# Nanobody design against a Novosphingobium MarR family regulator

The target was a DNA-binding MarR family transcriptional regulator from Novosphingobium.

Target sequence: MASDAAPPATIEALEAQLSYLINRLASHGQSRLGAMLKQSGASLIVLRTLSVLHIEGGLTINEIAERTFSEQSKASRTIDSMVAAGLVERHTPDNDLRRREVVLTQAGRKLLLDCWPQMELFNALVCKGISEEDLATTRRVLMAMTANLRP

Starting nanobody, numbered sequentially along the chain: QVQLVESGGGLVQAGDSLRLSCAASGRTNRNSAMGWFRQALGKEREFVAVIRLRRGTIYYTDSVKGRFTISRDNAKNTVYLQMNSLKPEDTAVYYCARFPGGPYSRSLWGEIEAYWGQGTQVTVSS

Modelled complex:
Amino acid sequence: MASDAAPPATIEALEAQLSYLINRLASHGQSRLGAMLKQSGASLIVLRTLSVLHIEGGLTINEIAERTFSEQSKASRTIDSMVAAGLVERHTPDNDLRRREVVLTQAGRKLLLDCWPQMELFNALVCKGISEEDLATTRRVLMAMTANLRP
Amino acid sequence: QVQLVESGGGLVQAGDSLRLSCAASGRTNRNSAMGWFRQALGKEREFVAVIRLRRGTIYYTDSVKGRFTISRDNAKNTVYLQMNSLKPEDTAVYYCARFPGGPYSRSLWGEIEAYWGQGTQVTVSS
Repeated sequence: MASDAAPPATIEALEAQLSYLINRLASHGQSRLGAMLKQSGASLIVLRTLSVLHIEGGLTINEIAERTFSEQSKASRTIDSMVAAGLVERHTPDNDLRRREVVLTQAGRKLLLDCWPQMELFNALVCKGISEEDLATTRRVLMAMTANLRP
Repeated sequence: QVQLVESGGGLVQAGDSLRLSCAASGRTNRNSAMGWFRQALGKEREFVAVIRLRRGTIYYTDSVKGRFTISRDNAKNTVYLQMNSLKPEDTAVYYCARFPGGPYSRSLWGEIEAYWGQGTQVTVSS
């Protein structure tokens, strides 16, 4: 990597930077998936929350925020609304009274399953025309880039 | 597809202890929970205790707190229920259940999909 104190000289050079590409993909993906989910009544943060709770079984708000890539205050407000909608519940384990877990309800599971075909459609759209070899490389590289940014 | 085999039931006197075991065979989900339900004659099956197998978090129904202890041995795919200070009202068929990755809300323990054992009788005489 050449040491260059100046910004890219062209729009093409700016847009080819990996950090730029990643952010643009995320922005476009969030907009498209959000539109697809609107008719189901779920937001992207709600769907991410349902997904991680389905896998993990019970998480604190801090753990939810970490796994959904959201601020703790946004995760907290999202959980409040999801409790009010009957999608999740708060529980305290009997063997750890300091732990406040959020757990999935049957209604929350149903909403996740109802939205899952849209998730599959979105993933198919993003991956259209890309070989399995390129997708495997992309996964490995994105994981390595993410690991470089951990504190 | 999971098979559950309970053991350890029997006839005991009030104040006695029993230990139930539940061995699971088949593929296990790391985020599964296992637990115990009971059904007394003429009553609905009720939740007793559950443990999440990965994290180890535990929930009990109020009537058994302080008397019953659920524990796990993940290497043996086995869950135990130590029942101390048994009372005649603890008399029931005790069923082991495994909850594969689904909802774990206490309000839904009896309504979610689970694999069930055949049950073991616990009888507590006065």

Every structure and every effect on binding described here was predicted by a computer model rather than measured.

## CDR3 beside target T105 and Q106

The first design carried L108N in the binder's CDR3 and was predicted to bind more tightly than the starting nanobody. The leucine had rested against target T105 and Q106, whereas the asparagine kept only Q106. The new contacts appeared elsewhere in the loop: binder Y104 lay against target R109 and hydrogen-bonded to it, and binder E113 formed a salt bridge with the same arginine. The benefit may therefore have been indirect, with CDR3 settling differently against the helix that carries R109. This design became the template, the running best on which further mutations were made and against which they were judged.

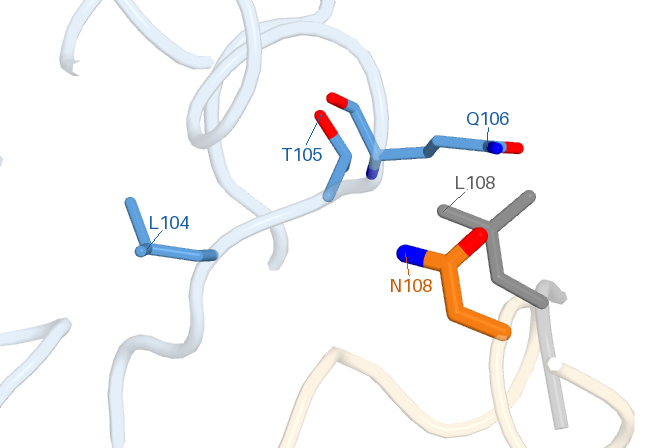
L108N is shown beside target L104, T105 and Q106, with the old side chain in gray, the new one in orange and the target's residues in blue. The close-ups each come from a single predicted structure, whose polar contacts are dashed; the text goes by what most predictions agree on, which may be fewer bonds.

## CDR2 along target H91 to N95

Combining Y59N in CDR2 with S105A in CDR3 gave a far poorer predicted binder, which the model could not place reliably on the target. In the template, the ring of Y59 lay across target H91, T92 and P93, and the residue hydrogen-bonded to target E101. Binder S105 hydrogen-bonded to target E89, touched T105 and paired its backbone with that of target L104. Asparagine lacks the tyrosine's broad face and reach, and alanine lacks the serine's hydroxyl, so either mutation could have contributed. Neither was kept.

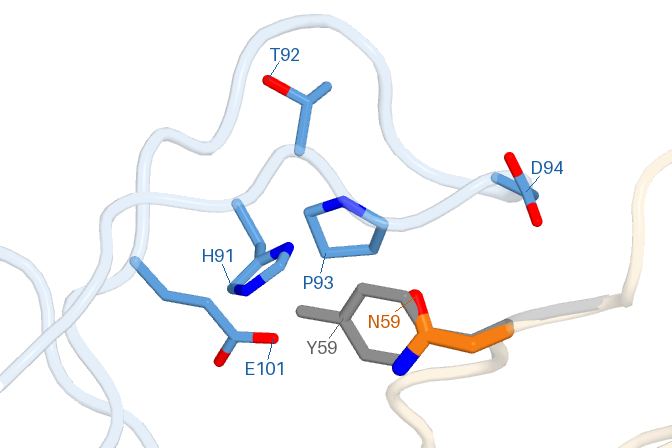
Y59N is shown near target H91, T92, P93, D94 and E101, with the variant laid onto the template's pose.

With Y59K alone, predicted affinity decreased. The lysine found partners of its own, a hydrogen bond to the backbone of target T92 and a salt bridge with target D94, and binder R55 gained a salt bridge with target E56. However, the packing over H91 to P93 and the hydrogen bond to E101 were gone. This suggests that a flexible charged chain could not make up for a flat ring with a polar tip, even beside acidic residues. The template kept its tyrosine.

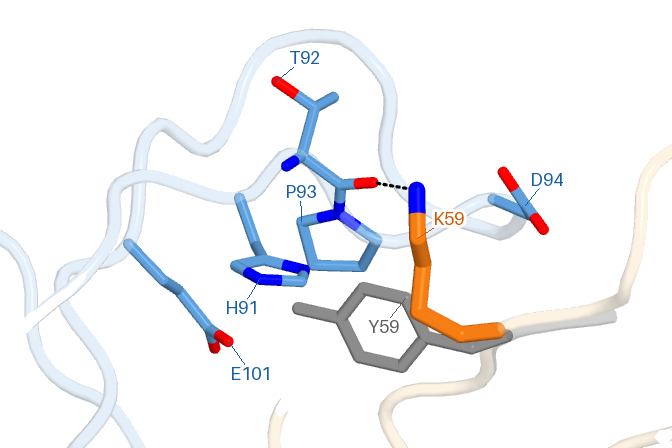
Y59K is shown with target H91, T92, P93, D94 and E101.

The neighboring CDR2 mutations I58F and Y59G were together computed to be highly unfavorable, and no dependable complex emerged. Binder I58 had lain against target N95 while its main chain hydrogen-bonded to N95 and to the backbone of D94. Phenylalanine can offer the same main-chain groups, although its bulk might disturb their alignment. Glycine removed the entire side chain at position 59 and probably loosened the backbone too. The result for Y59K made the missing tyrosine a plausible cause, but I58F was never examined separately. Both were dropped.

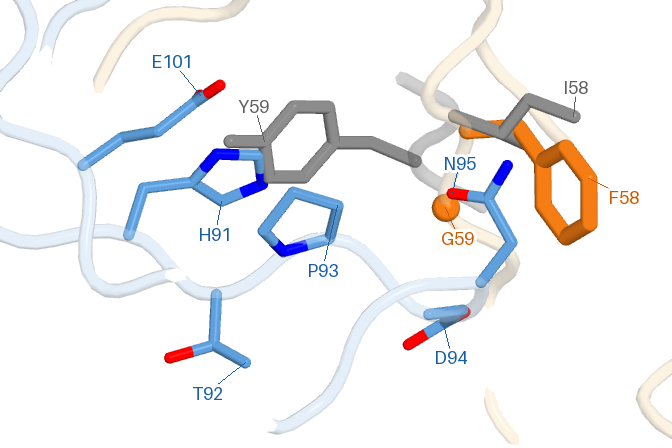
I58F and Y59G are shown beside target H91 to N95 and E101.

## Loop contacts from target I55 to R109

A design with R30E in CDR1 and R106N in CDR3 left predicted affinity about the same. Binder R30 had only grazed target I55, and binder R106 had leaned on target H91. Neither replacement held a consistent contact, and the hydrogen bond from binder S107 to target E89 also disappeared. Since the design tolerated a charge reversal along with these losses, both arginines appeared peripheral to the interface. The template stayed as it was.

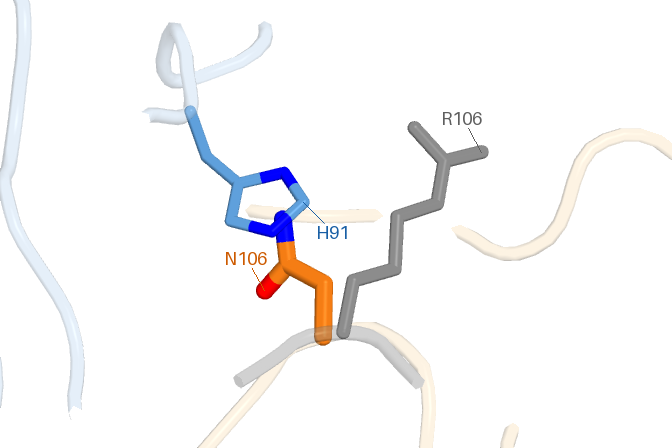
R106N is shown next to target H91.

When R55N and Y59F were introduced together in CDR2, the design was predicted to bind more weakly. Binder R55 had formed a salt bridge with target E63 while lying against the similarly charged target R99. The shorter, neutral asparagine lost the bridge and merely brushed target R99 and E101. Phenylalanine preserved the ring contact with target H91 and P93, but lost T92 and had no hydroxyl to offer E101. Each mutation thus removed a polar link to a glutamate, and their shares of the decline could not be separated. Neither was carried forward.

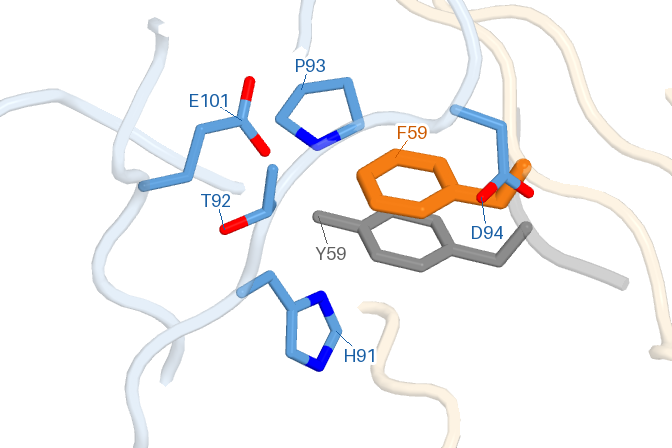
Y59F is shown with target H91, T92, P93, D94 and E101.

Predicted affinity fell sharply with the CDR3 pair Y104G and N108F, for which the model found no convincing binding arrangement. Binder Y104 had supplied packing and a hydrogen bond to target R109, and binder N108 had touched target Q106. Replacing a large ring with glycine may have left the loop both less supported and more mobile. Phenylalanine added bulk at position 108 at the same time, so the loss could not be assigned to the glycine alone. The pair was discarded.

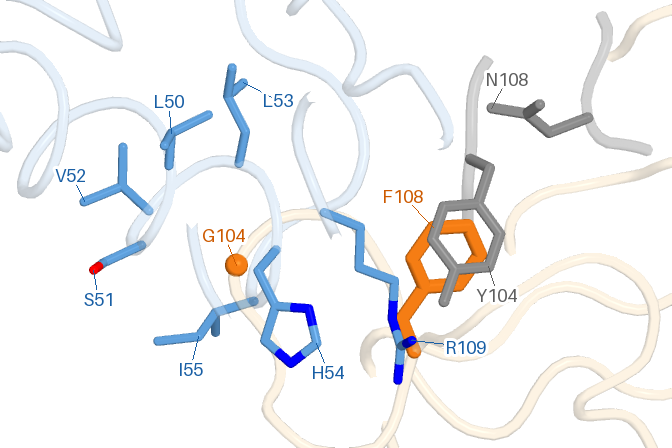
Y104G and N108F are shown with target L50 to I55 and R109, with the variant laid onto the template's pose.

The single CDR2 mutation R52P also produced a much poorer predicted binder, whose position on the target was uncertain. The arginine had linked separate parts of the target, forming a salt bridge with E101 on a strand while touching the loop residue G57 and hydrogen-bonding to its backbone. Proline can provide neither the charge nor the side-chain hydrogen bond, and its ring restricts the main chain. Lost contacts, a distorted CDR2 or both could explain the result. R52 was retained.

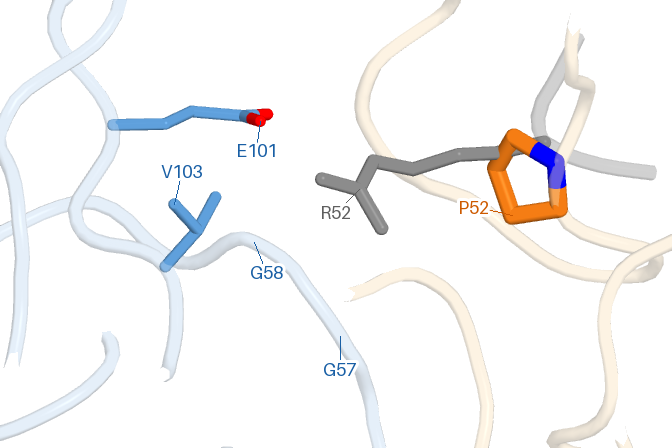
R52P is shown among target G57, G58, E101 and V103.

## Around target E89, H91 and E63

S107G in CDR3 was computed to be roughly neutral. The serine's hydrogen bond to target E89 vanished, the glycine made no lasting contact, and binder S105 no longer rested on target T105. The bond from position 107 apparently contributed little, perhaps because water can satisfy such polar groups about equally well. The mutation was not adopted.

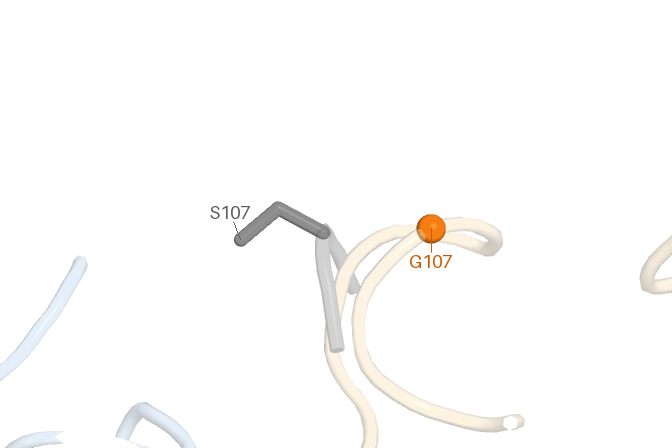
S107G is shown with the earlier binder laid onto the new pose, and no target residue is close enough to be drawn.

The CDR3 mutations R106Y and E111Q together made little difference to predicted binding. Tyrosine took over the arginine's contact with target H91, showing that a ring could also be accommodated there. At binder position 111, the glutamate's hydrogen bond to target Q106 gave way to only a faint contact from the glutamine. Neither charge seemed essential, although opposing effects could have cancelled. The template was unchanged.

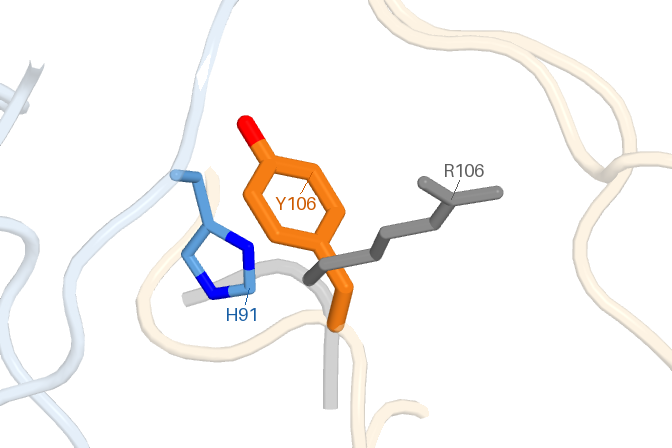
R106Y is shown beside target H91.

With S107R, predicted affinity again stayed about level. An arginine near target E89 might have formed a salt bridge, but it only skimmed the glutamate, and the serine's hydrogen bond was lost. Opposite charges being nearby evidently did not ensure a useful pairing. Serine remained in the template.

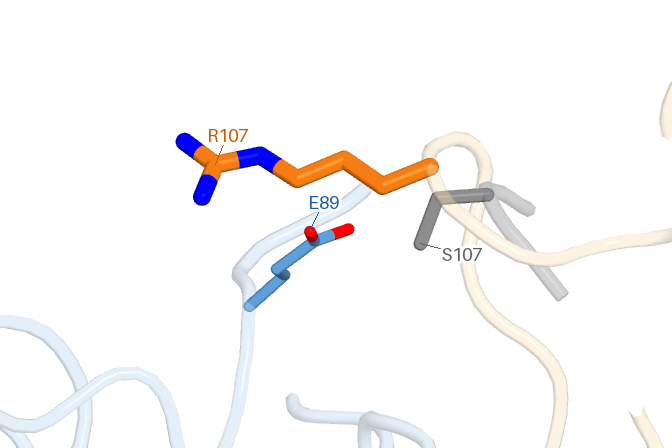
S107R is shown beside target E89.

The CDR2 combination R55Q and Y59I was computed to be unfavorable. The glutamine hydrogen-bonded to the backbone of target E56 and G58, in place of the arginine's salt bridge with E63 and its contact with R99. The isoleucine still touched target H91 but reached none of T92, P93 or E101. In CDR3, binder S105 lost its packing against target T105, and binder R106 lost target H91. As with R55N and Y59F, a neutral amide and a purely hydrophobic side chain seemed an inadequate exchange for the original pair, and they were not kept.

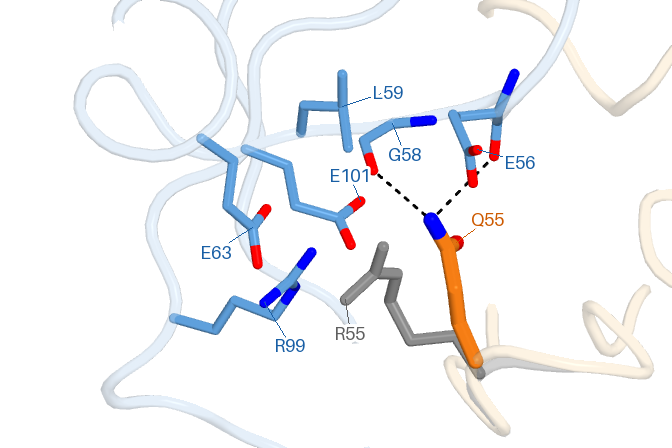
R55Q is shown with target E56, G58, L59, E63, R99 and E101.

A design carrying S107K and N108Y in CDR3 was predicted to bind about as tightly as the template, which it did not replace. Like the arginine before it, the lysine gave up the hydrogen bond and hardly engaged target E89. The tyrosine lay against target T105 as well as Q106, much as the original leucine had. Position 108 could therefore accommodate an aromatic ring, which made Y104G the likelier cause of the earlier large loss with N108F. It also argued against small size alone as the explanation for L108N.

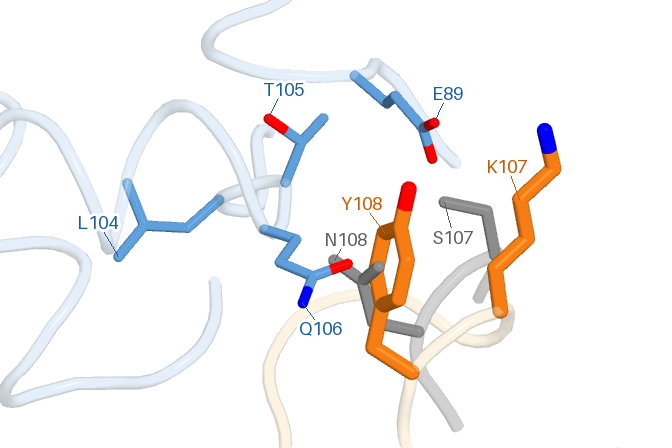
N108Y and S107K are shown with target E89, L104, T105 and Q106.

## Binder position 57 and the CDR3 loop

Predicted affinity increased with T57S in CDR2 and Y104W in CDR3. The serine kept the threonine's contact with target P93 and added a hydrogen bond to target E101, possibly because losing a methyl group let the hydroxyl turn toward it. The tryptophan gave up the tyrosine's interactions with target R109 and only lightly touched target V103, so its own contacts did not explain the gain.

The surrounding interface shifted as well. Binder G102 formed a main-chain hydrogen bond with the backbone of target H54, and binder R55 traded its packing on target R99 for L59 while gaining a salt bridge with E56. Hydrogen bonds from binder R52 to target G57 and from binder S105 to target E89 were lost. Neither mutation could be credited alone, and both entered the new template.

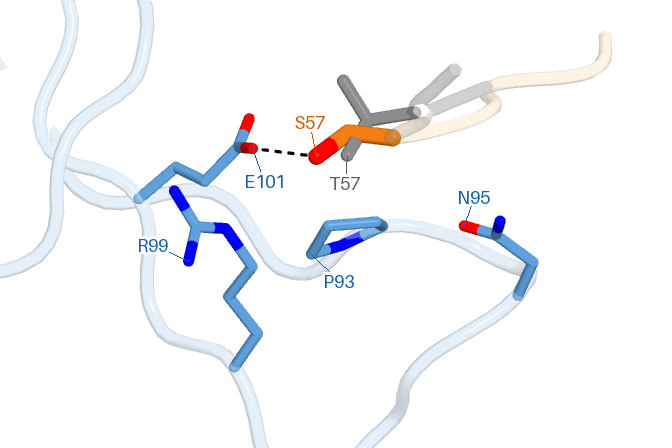
T57S is shown with target P93, N95, R99 and E101.

Changing the same positions again, with S57D and W104F, gave a design predicted to bind far more weakly. The aspartate still touched target P93, but it put a negative charge beside target E101 where the serine had made a hydrogen bond. The phenylalanine made only glancing contacts with target G57, H91, V103 and L104, and binder R55 lost its hold on target E56 and L59. Gains elsewhere, including hydrogen bonds from binder N31 to the backbone of target I55 and from binder S105 to target E89, did not compensate. Repulsion from E101 was the most natural explanation, although the smaller ring may have contributed. S57 and W104 stayed.

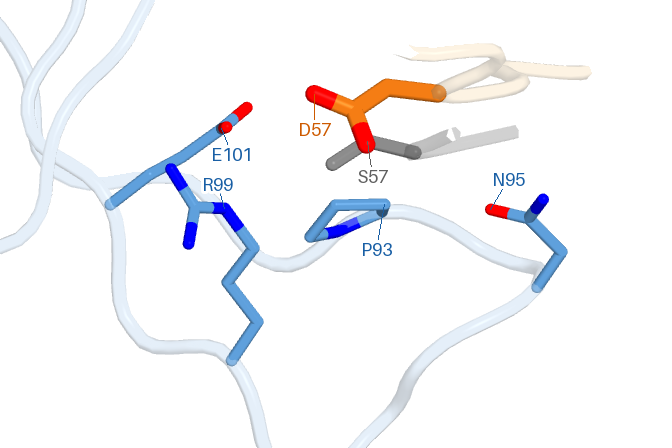
S57D is shown with target P93, N95, R99 and E101.

The CDR3 mutations P103Y and I112F yielded a better predicted binder. Binder P103 had only brushed target L53, H54 and L104, whereas the tyrosine hydrogen-bonded to H54 and packed against H54, L104 and R109. Binder I112 had made no persistent contact, but the phenylalanine lay against target T105, Q106 and R109. Rings suit such a surface because they can cover a histidine, a leucine and the long stems of arginine and glutamine. Binder N108 also gained a hydrogen bond to target E89 and binder R55 packed against target E63, while binder E111 lost its packing on target Q106. The added aromatic coverage plausibly drove the improvement, though neither mutation was tested alone. Both were carried forward.

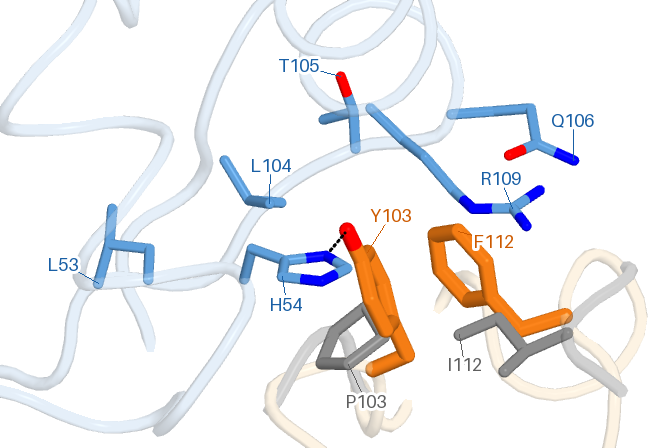
P103Y and I112F are shown with target L53, H54, L104, T105, Q106 and R109.

## The assembled interface

The best design overall carried T57S, P103Y, Y104W, N108's replacement of the original leucine (L108N) and I112F. It was predicted to bind far more tightly than the starting nanobody, and its interface was modelled with confidence.

Final sequence: QVQLVESGGGLVQAGDSLRLSCAASGRTNRNSAMGWFRQALGKEREFVAVIRLRRGSIYYTDSVKGRFTISRDNAKNTVYLQMNSLKPEDTAVYYCARFPGGYWSRSNWGEFEAYWGQGTQVTVSS

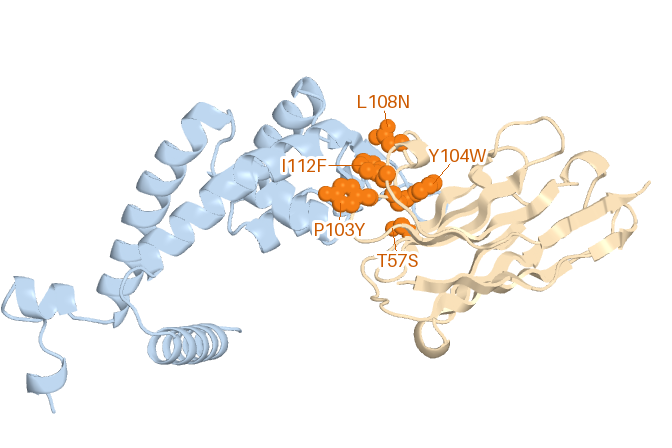
The whole final complex is shown with the target in pale blue, the binder in pale orange and the side chains that differ from the start as orange spheres.

## What this target wants from a binder

The predictions favor a CDR2 built around target E101 and the H91 to N95 stretch. Binder R52 supplied a positive charge for E101, S57 a small hydroxyl-bearing side chain, and Y59 both a hydrogen bond and a ring over H91 to P93. Every design that replaced Y59 was a poorer predicted binder, though only Y59K isolated the position. The main chain of binder G56, I58 and Y60, together with the charge of framework K65, held target D94 and N95. A long positive side chain at binder position 55 suited target E56 and E63, but it was only ever replaced alongside Y59.

In CDR3, the predictions favor aromatic side chains at positions 103 and 112 against target H54 and L104 to R109, with tryptophan at 104 supported only in combination with S57. Asparagine was preferred to leucine at 108, where tyrosine was also tolerated. Binder positions 30, 106, 107 and 111 accepted substitutions with little predicted change. The main things to avoid are proline at 52 and loss of the tyrosine at 59, and, on evidence from paired mutations, an acidic residue at 57 and glycine at 104.